The target was an FHA domain-containing protein from Corynebacterium.

Target sequence: MQRELHLISPAGNSIIVRPGQQLVAGRDGDFPLAPEDASMHRHFLRFWQQEDNWMVSNVGSFLAAELSSPRSRTNGPIRLVPQSTAAIPEGTSMLCFTTPSGSYELTVTRSQP

Starting antibody Fv, with each chain numbered sequentially (H: for heavy, L: for light, no prefix for target residues): VH: QVQLLESGAELARPGASVKLSCKASGYTFTDTYMQWVRQRPGQGLEWIGAIRLRTGVIRYSQKFKGKATLTADTSSSTASMQLSSLASEDSAVYYCARDNLIVDYWGQGTSVTVSS VL: DIQMTQSPSSLSASLGGKVTITCKANQDIRRELAWYQHKPGKGPRLLIYYASNLHSGISSRFSGSGSGRDYSFSISNLEPEDAATYYCLQESNYPLTFGGGTKLEIK

Modelled complex:
């Protein structure tokens, strides 16, 4: 029943977050996102597990992200504003975000048992 | 309850090294950074550096590069800072502080006195 | 490096009164600023994070505000226990930097 989360950064780097772990992504933290972009928060997105669900929280102060899943027919993108949290759907989702310096895409995959 | 217990006061001679420790309890050690800060007598707070405890990635203040060495032992939930080539200017109180996205809990401080 | 200018360096106030302390950054820190109380012999205590959020267990007599480069911290209804040195800390970028501190005396 324990399922891991697979992240692929805009630069193509990959990391696995295992059940019970959390991971902080940003210019700093555990997983670099746009590390050369001064407009990226030091801590931007936190990935963590609530019971059997994987959650993403925006822990930044200013930037927003959009969570979308190509497989979801009935849902539009979820806007993840500062200090908000969303559940990550099963399968592959995209987290898109824009800074004054550029646009970026993070791939998030919830693996099946 | 989050606790950071720092090692006891140090008295050292110029040129020596000391190793300060900070033992954490009440939370998941590797989900955080450990921050290190000093306060010289009559002065304000001064950032020394940080270690990301999951990855071991370290950042130093430029002033403390070569002076401070940060390490951690995840099996004992202990972060350490070694200060080398001690001089009188290194006499201060040294704090560890937990950074769980914000710097929220601090140790009680370790006094280091460098005298000949 | 981000530089924090904290004012005033010291002040004295009466019981029951109100004080305000400011920190100004030399660049936008996007409200990534904390306020700490520091008493001799103890570690600093977090009061306010993200410029305005009250930390768990902290009295609502403490408050913070600001954005961009300009931030304020206030203590209302002053009590004797409020005598301490107060610091701001910016957490927006490395190196992390503190304001110079404000020593508050209660008359």
């Amino acid at each position: 029943m324990q399922r891991e989360l697979h992240l692929i950064s805009p630069a193509g780097n990959s990391i696995i977050v295992r059940p019970g772990q959390q991971l902080v992504a940003g210019r700093d933290g555990d997983f670099p996102l746009a590390p050369e972009d001064a407009s990226m928060h030091r801590h931007f997105l936190r990935f963590w597990q609530q019971e059997d669900n994987w959650m993403v929280s925006n822990v930044g102060s200013f930037l927003a992200a959009e969570l979308s899943s190509p497989r979801s027919r009935t849902n539009g993108p979820i806007r993840l504003v500062p200090q908000s949290t969303a559940a990550i759907p099963e399968g592959t989702s995209m987290l898109c975000f824009t800074t004054p310096s550029g646009s970026y895409e993070l791939t998030v995959t919830r693996s099946q048992p | 309850q989050v606790q950071l217990l720092e090692s006891g006061a140090e008295l050292a001679r110029p040129g020596a090294s000391v190793k300060l420790s900070c033992k954490a309890s009440g939370y998941t050690f590797t989900d955080t950074y450990m921050q290190w800060v000093r306060q010289r007598p009559g002065q304000g707070l001064e950032w020394i550096g940080a270690i990301r405890l999951r990855t071991g990635v370290i950042r130093y203040s430029q002033k403390f590069k070569g002076k401070a060495t940060l390490t951690a032992d995840t099996s004992s939930s202990t972060a350490s800072m070694q200060l080398s080539s001690l001089a009188s200017e290194d006499s201060a109180v040294y704090y560890c502080a937990r950074d769980n996205l914000i710097v929220d809990y601090w140790g009680q401080g370790t006094s280091v006195t460098v005298s000949s | 490096d981000i530089q924090m200018t904290q004012s005033p360096s010291s002040l004295s106030a009466s019981l029951g009164g109100k004080v305000t302390i400011t920190c100004k950054a030399n660049q936008d820190i996007r409200r990534e600023l904390a306020w700490y109380q520091h008493k001799p012999g103890k570690g600093p205590r977090l009061l306010i994070y993200y410029a305005s959020n009250l930390h768990s267990g902290i009295s609502s007599r403490f408050s913070g505000s600001g954005s961009g480069r300009d931030y304020s911290f206030s203590i209302s209804n002053l009590e004797p226990e409020d005598a301490a040195t107060y610091y701001c800390l910016q957490e927006s970028n490395y190196p992390l930097t503190f304001g110079g501190g404000t020593k508050l005396e209660i008359k």

All structures, and every verdict on whether binding rose, fell or held steady, came from computation rather than measurement.

The first variant, H:R54G/H:L101V/L:Y94N/L:L96Y, was strongly disfavored by the calculation. No reliable bound arrangement emerged, so only the original contacts could suggest why. In CDR-H2, H:Arg54 had formed a salt bridge with the target's Asp30 and a hydrogen bond to the Gln22 backbone, neither of which glycine has a side chain to make. In CDR-H3, H:Leu101 had rested against Val24, His43 and Val59. In CDR-L3, L:Tyr94 had lain against Asp28 and Arg42 and hydrogen-bonded to both, while L:Leu96 only grazed Arg42. Shortening several contact residues together probably removed too much support, though no single swap could be blamed.

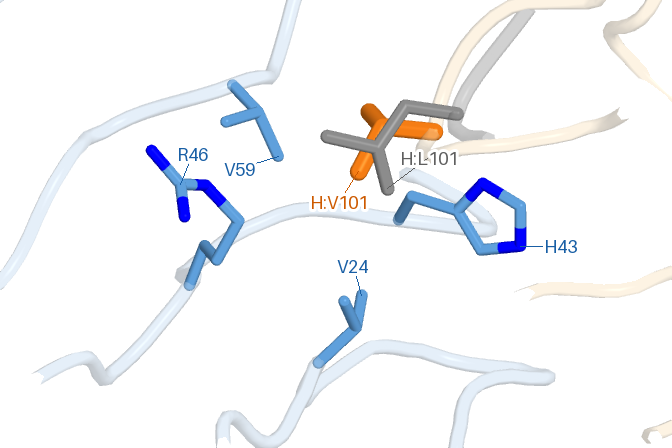
H:L101V beside the target's Val24, His43, Arg46 and Val59, with the old side chain in gray, the new one in orange and target residues in blue. In every panel, a dashed line is a polar contact in that particular model; a bond that most other predictions lack is treated as absent in the text.

Next came H:Y33I/H:R54F/H:L101F/L:S92N, which the calculation disfavored. H:Tyr33, in CDR-H1, had nestled against Asp28 and His43 and hydrogen-bonded to both, as well as to the Gly29 backbone. Isoleucine, shorter and without a hydroxyl, merely brushed His43. H:Phe54 found no lasting partner in place of the Asp30 salt bridge. H:Phe101 kept the leucine's contacts and also reached Arg46, and L:Asn92 in CDR-L3 preserved a backbone hydrogen bond to Arg27. The polar interactions lost at H:33 and H:54 seemed the likeliest cost.

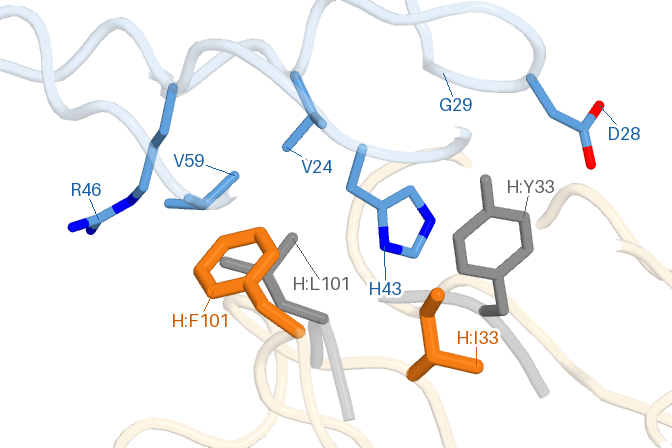
H:L101F and H:Y33I with the target's Val24, Asp28, Gly29, His43, Arg46 and Val59.

With L:R30S/L:Y94W, the calculation went heavily against the variant and could not place it dependably on the target. L:Arg30, in CDR-L1, had lain along Ser39 and Phe62, hydrogen-bonding to the Ser39 backbone and, through its own backbone, to Ser61. Serine would cover much less of that surface. Tryptophan at L:94 remained aromatic but was bulkier and lacked the tyrosine hydroxyl. Either swap, or both, could have been responsible.

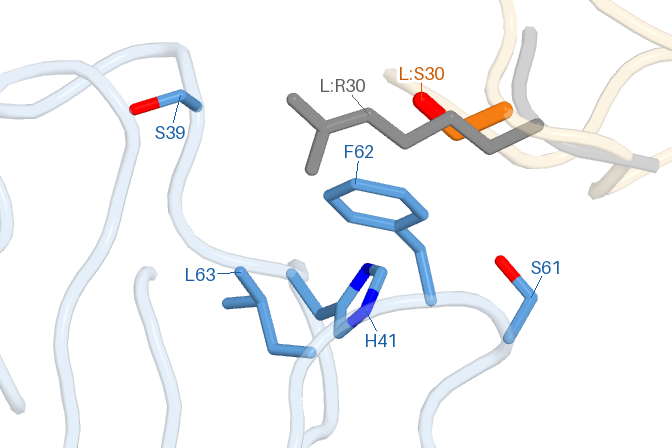
L:R30S near the target's Ser39, His41, Ser61, Phe62 and Leu63.

The single swap L:Y94D was also sharply disfavored, and gave no trustworthy model of the complex. An aspartate might look like a natural partner for Arg42, but this position also faced Asp28, which would repel it. The neutral tyrosine could hydrogen-bond to both charged residues while laying its ring against them. Because nothing else changed, this variant pointed directly to the importance of L:94.

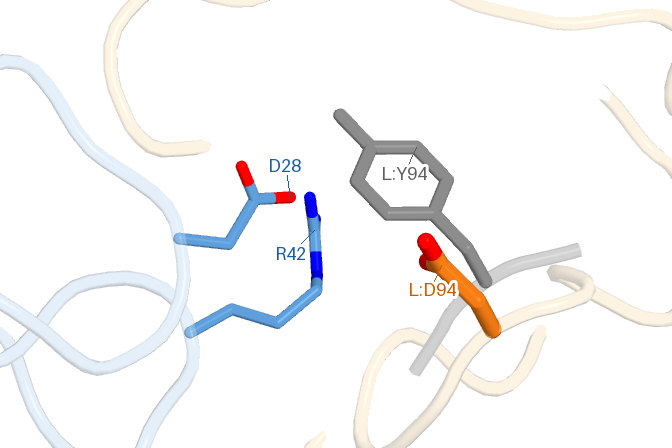
L:Y94D with the target's Asp28 and Arg42.

The calculation favored H:R54K/L:R30M, which became the current lead. H:Lys54 retained the Asp30 salt bridge and the hydrogen bond to the Gln22 backbone, and settled more closely against Asp30. L:Met30 gave up the hydrogen bond to the Ser39 backbone but kept the other contacts and extended them to Leu63 and Pro100. A flexible, uncharged side chain plausibly suited this largely nonpolar patch, although the two swaps were not separated here. Nearby, L:Glu32 traded its hydrogen bonds with His41 and Ser61 for one to the Arg42 backbone.

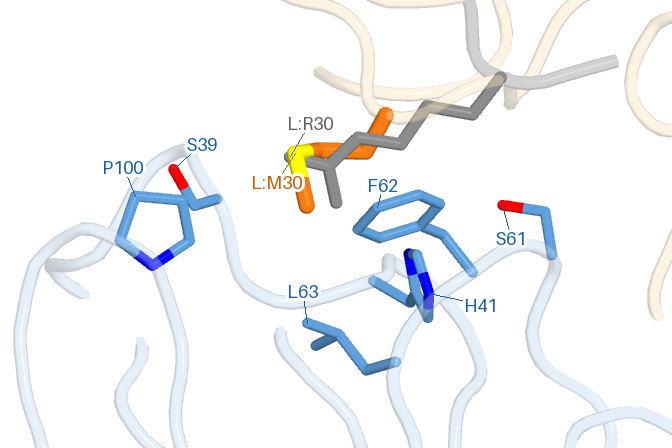
L:R30M among the target's Ser39, His41, Ser61, Phe62, Leu63 and Pro100.

Built on that lead, H:D31I/H:R52Q/L:R31I/L:E91W was heavily disfavored. Its position on the target was too uncertain for new contacts to be read. H:Asp31 in CDR-H1 had scarcely reached Gln22, and L:Arg31 in CDR-L1 had leaned on Phe62. The other swaps each removed a charge pair, H:Arg52 in CDR-H2 with Asp30 and L:Glu91 in CDR-L3 with Arg42. Those losses, along with the bulk of tryptophan, were plausible causes.

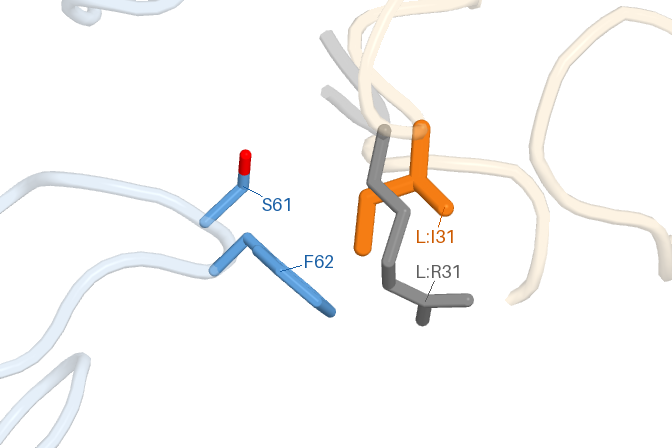
L:R31I next to the target's Ser61 and Phe62.

L:M30R/L:L96F left the calculation essentially indifferent, and the current lead was kept. The restored L:Arg30 hydrogen-bonded to the Ala38 backbone, but it lost the methionine's contacts with Phe62, Leu63 and Pro100 and brought its positive charge close to Arg27. Meanwhile, L:Phe96 lay firmly against Arg42, which leucine had only skimmed. A loss at one position may have offset a gain at the other, or both effects may have been small.

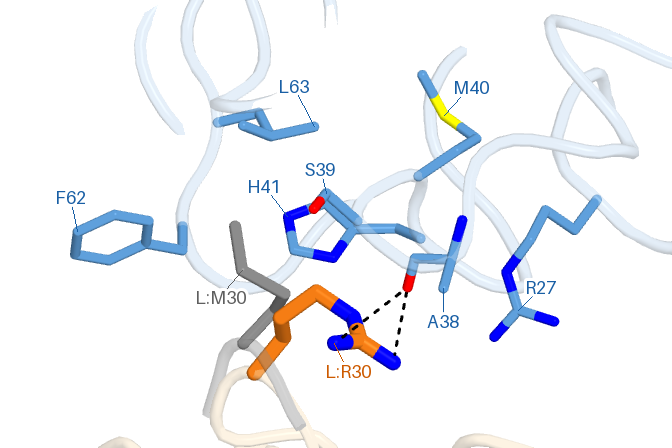
L:M30R with the target's Arg27, Ala38, Ser39, Met40, His41, Phe62 and Leu63.

The variant H:Y33N/H:D99Y/H:L101Y/L:Y50T was disfavored by a wide margin and yielded no convincing complex. It took away the H:Tyr33 ring that served Asp28 and His43, and the charge with which H:Asp99 in CDR-H3 paired with Arg42. It also put a larger, more polar residue at H:101, beside Val24 and Val59. In CDR-L2, L:Tyr50 had hydrogen-bonded to the Val59 backbone and covered Gly60 and Ser61, a reach that threonine was unlikely to match. With so much altered, the individual costs remained unknown.

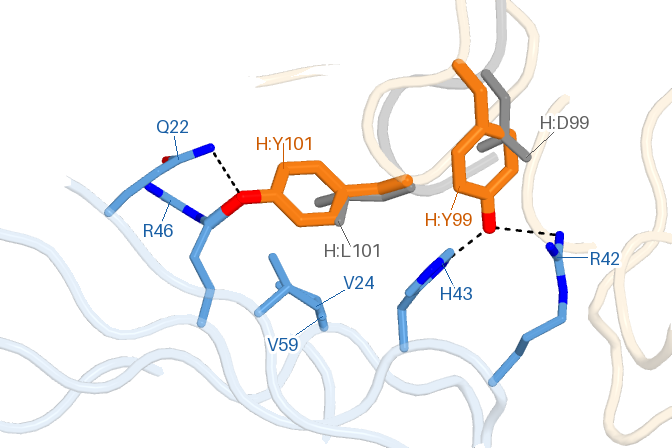
H:L101Y and H:D99Y near the target's Gln22, Val24, Arg42, His43, Arg46 and Val59.

The calculation strongly disfavored L:R31Y/L:Y50L as well. L:Tyr31 kept the Phe62 contact and added one with Ser61. L:Leu50, however, touched only Ser61, and its hydrocarbon side chain could not donate a hydrogen bond to the Val59 backbone. Elsewhere, L:Met30 slipped away from Leu63 and Pro100, and H:Leu101 lost a backbone hydrogen bond to His43. The pattern suggested that L:50 needed a long hydrogen-bond donor, though a cost from L:Tyr31 could not be excluded.

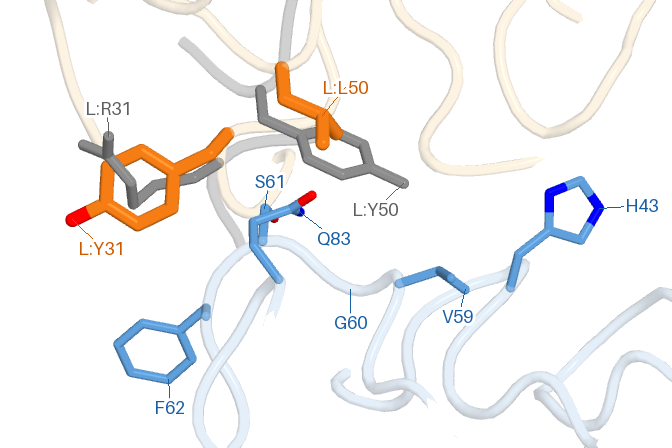
L:Y50L and L:R31Y with the target's His43, Val59, Gly60, Ser61, Phe62 and Gln83.

L:R31Y/L:E91D/L:Y94N/L:L96F came out strongly disfavored. Much of the local chemistry survived: L:Tyr31 still met Phe62, L:Asp91 kept the salt bridge and backbone hydrogen bond to Arg42, and L:Phe96 pressed against that same arginine. But L:Asn94 hardly reached Asp28 and no longer engaged Arg42. H:Tyr33 also lost its hold on Asp28 and its hydrogen bond to His43. This hinted that L:Tyr94 helped organize contacts across both antibody chains, in keeping with the poor showing of every replacement tried there.

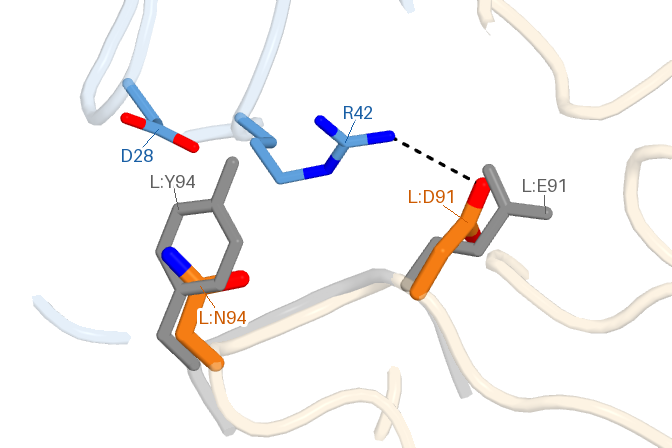
L:E91D and L:Y94N beside the target's Asp28 and Arg42.

On its own, L:E91Q was disfavored by the calculation. Glutamine is nearly the same size and shape as glutamate, and it preserved the backbone hydrogen bond to Arg42, but without a charge it lost the salt bridge. This near-match made a good case that negative charge beside Arg42 contributed to predicted binding.

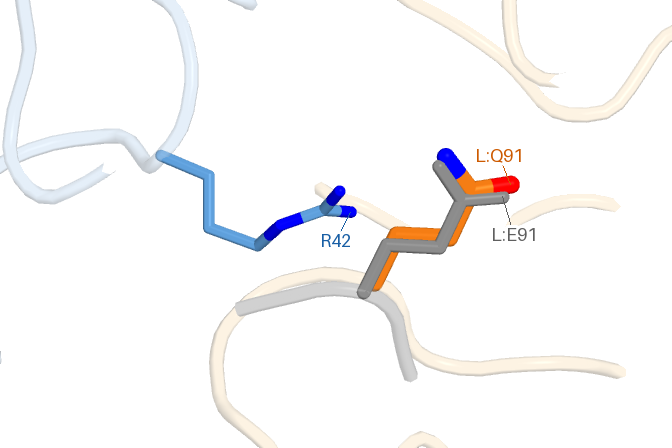
L:E91Q facing the target's Arg42.

For H:Y33R/L:M30R/L:S92N/L:N93S, the verdict was strongly unfavorable, with no credible binding geometry. Arginine at H:33 might have paired with Asp28, but it removed the tyrosine ring and introduced positive charge near Arg42 and His43. The variant also gave up L:Met30 and shortened L:Asn93, the CDR-L3 residue that had hydrogen-bonded to Arg27. L:Ser92 had bound Arg27 through its backbone, an interaction that asparagine had preserved earlier, so that swap was a less obvious suspect.

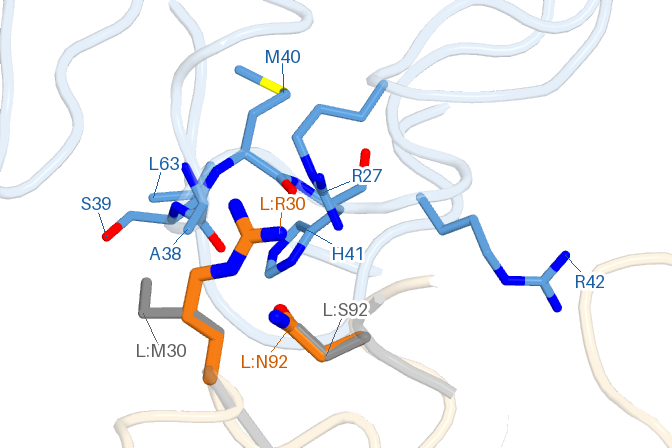
L:M30R and L:S92N, laid onto the earlier design's pose, with the target's Arg27, Ala38, Ser39, Met40, His41, Arg42 and Leu63.

H:D31T/L:E32T was markedly disfavored and likewise could not be docked with any certainty. H:Asp31 had made only a glancing contact with Gln22, whereas L:Glu32 in CDR-L1 had rested on His41 and hydrogen-bonded to the Arg42 backbone. Threonine probably fell short of those partners, making L:32 the likelier source of the loss, although neither swap was tested alone.

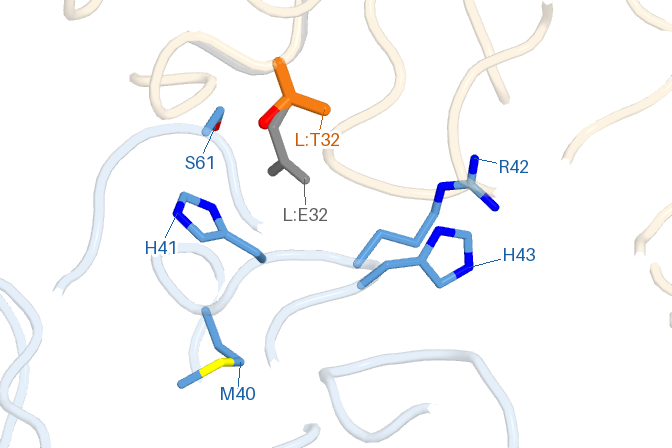
L:E32T, laid onto the earlier design's pose, with the target's Met40, His41, Arg42, His43 and Ser61.

H:K54R/H:D99E/L:Y50R/L:L96F was favored by the calculation and took over as the current lead, with L:Met30 carried along. H:54 returned to arginine and kept the Asp30 salt bridge, while the longer H:Glu99 maintained the one with Arg42. L:Arg50 no longer covered Gly60 and Ser61, but it did hydrogen-bond to the Val59 backbone, as leucine had failed to do. L:Phe96 again laid its ring against Arg42. Every swap thus preserved or added an interaction. Still, L:Met30 lost touch with Leu63 and Pro100, and the contacts did not reveal which swap drove the gain.

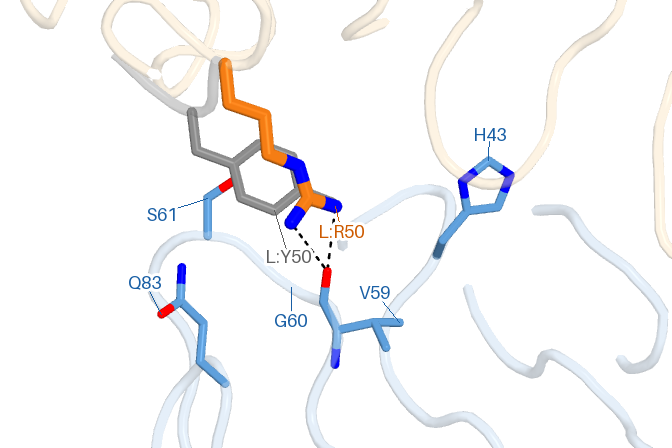
L:Y50R near the target's His43, Val59, Gly60, Ser61 and Gln83.

The calculation then favored L:S92D, making this variant the current lead. Serine had held Arg27 only through a backbone hydrogen bond. Aspartate kept that bond and added a salt bridge to the same residue, with no other contact changing. The asparagine tried earlier, similar in shape but neutral, had added no such interaction, so charge was the most likely source of the benefit.

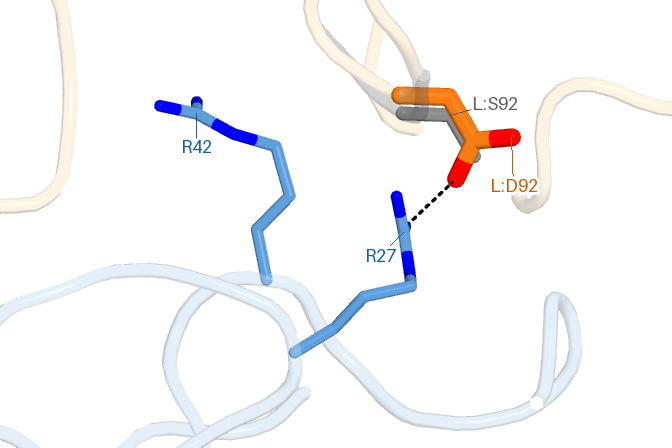
L:S92D with the target's Arg27 and Arg42.

H:R52K/H:L101V was strongly disfavored, conservative though both swaps looked. H:Lys52 hydrogen-bonded to the Gly29 backbone but lost the arginine's salt bridge to Asp30, and the neighboring H:Arg54 loosened its contacts with Gln22 and Asp30. H:Val101 still touched Val59 and made a backbone hydrogen bond to His43, but no longer sat snugly against Val24 or His43. Keeping the charge or the greasy character was apparently not enough without the right reach, though the two effects could not be separated.

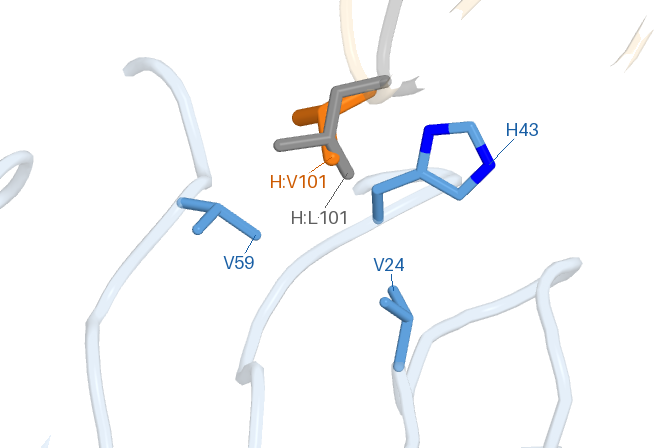
H:L101V with the target's Val24, His43 and Val59.

The best design overall was therefore the lead obtained with L:S92D. It differed from the start by H:D99E/L:R30M/L:Y50R/L:S92D/L:L96F, was strongly favored over it by the calculation, and had a confidently predicted interface.

Final sequence: VH: QVQLLESGAELARPGASVKLSCKASGYTFTDTYMQWVRQRPGQGLEWIGAIRLRTGVIRYSQKFKGKATLTADTSSSTASMQLSSLASEDSAVYYCARENLIVDYWGQGTSVTVSS VL: DIQMTQSPSSLSASLGGKVTITCKANQDIMRELAWYQHKPGKGPRLLIYRASNLHSGISSRFSGSGSGRDYSFSISNLEPEDAATYYCLQEDNYPFTFGGGTKLEIK

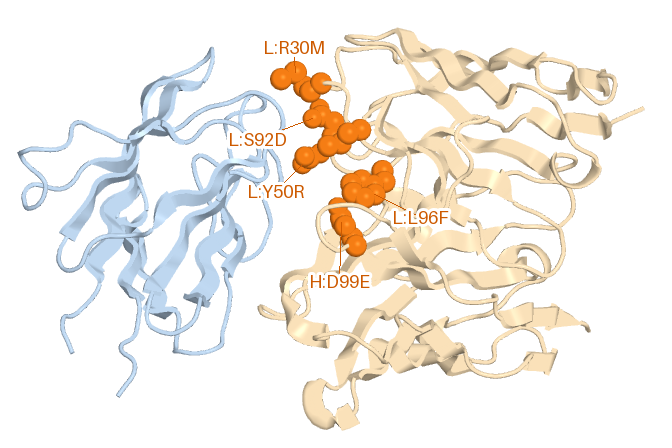
The whole final complex, with the target in pale blue, the binder in pale orange and the side chains that differ from the start as orange spheres.

Taken together, the predictions favored a binder that matched the target's charged loop residues with side chains of suitable length. Arg42 was the hub, met by acidic H:Glu99 and by L:Glu91, L:Tyr94 and L:Phe96. An acid at L:91 was preferred to glutamine, even though the final model showed only its backbone bond. Arg27 was best served by an acid at L:92 alongside L:Asn93. The target's Asp30 called for arginine at H:52 and arginine or lysine at H:54, while Asp28 paired with H:Arg59. Tyrosines at H:33 and L:94 supplied both rings and hydroxyls around Asp28, Arg42 and His43.

Away from the charges, the predictions favored leucine at H:101 against Val24, His43 and Val59, methionine at L:30 beside Phe62, and a long donor such as arginine or tyrosine at L:50 for the Val59 backbone. They argued against replacing the tyrosine at H:33 or L:94, removing the charges that faced Asp30 and Arg42, and, less conclusively, shortening H:Leu101 or L:Glu32.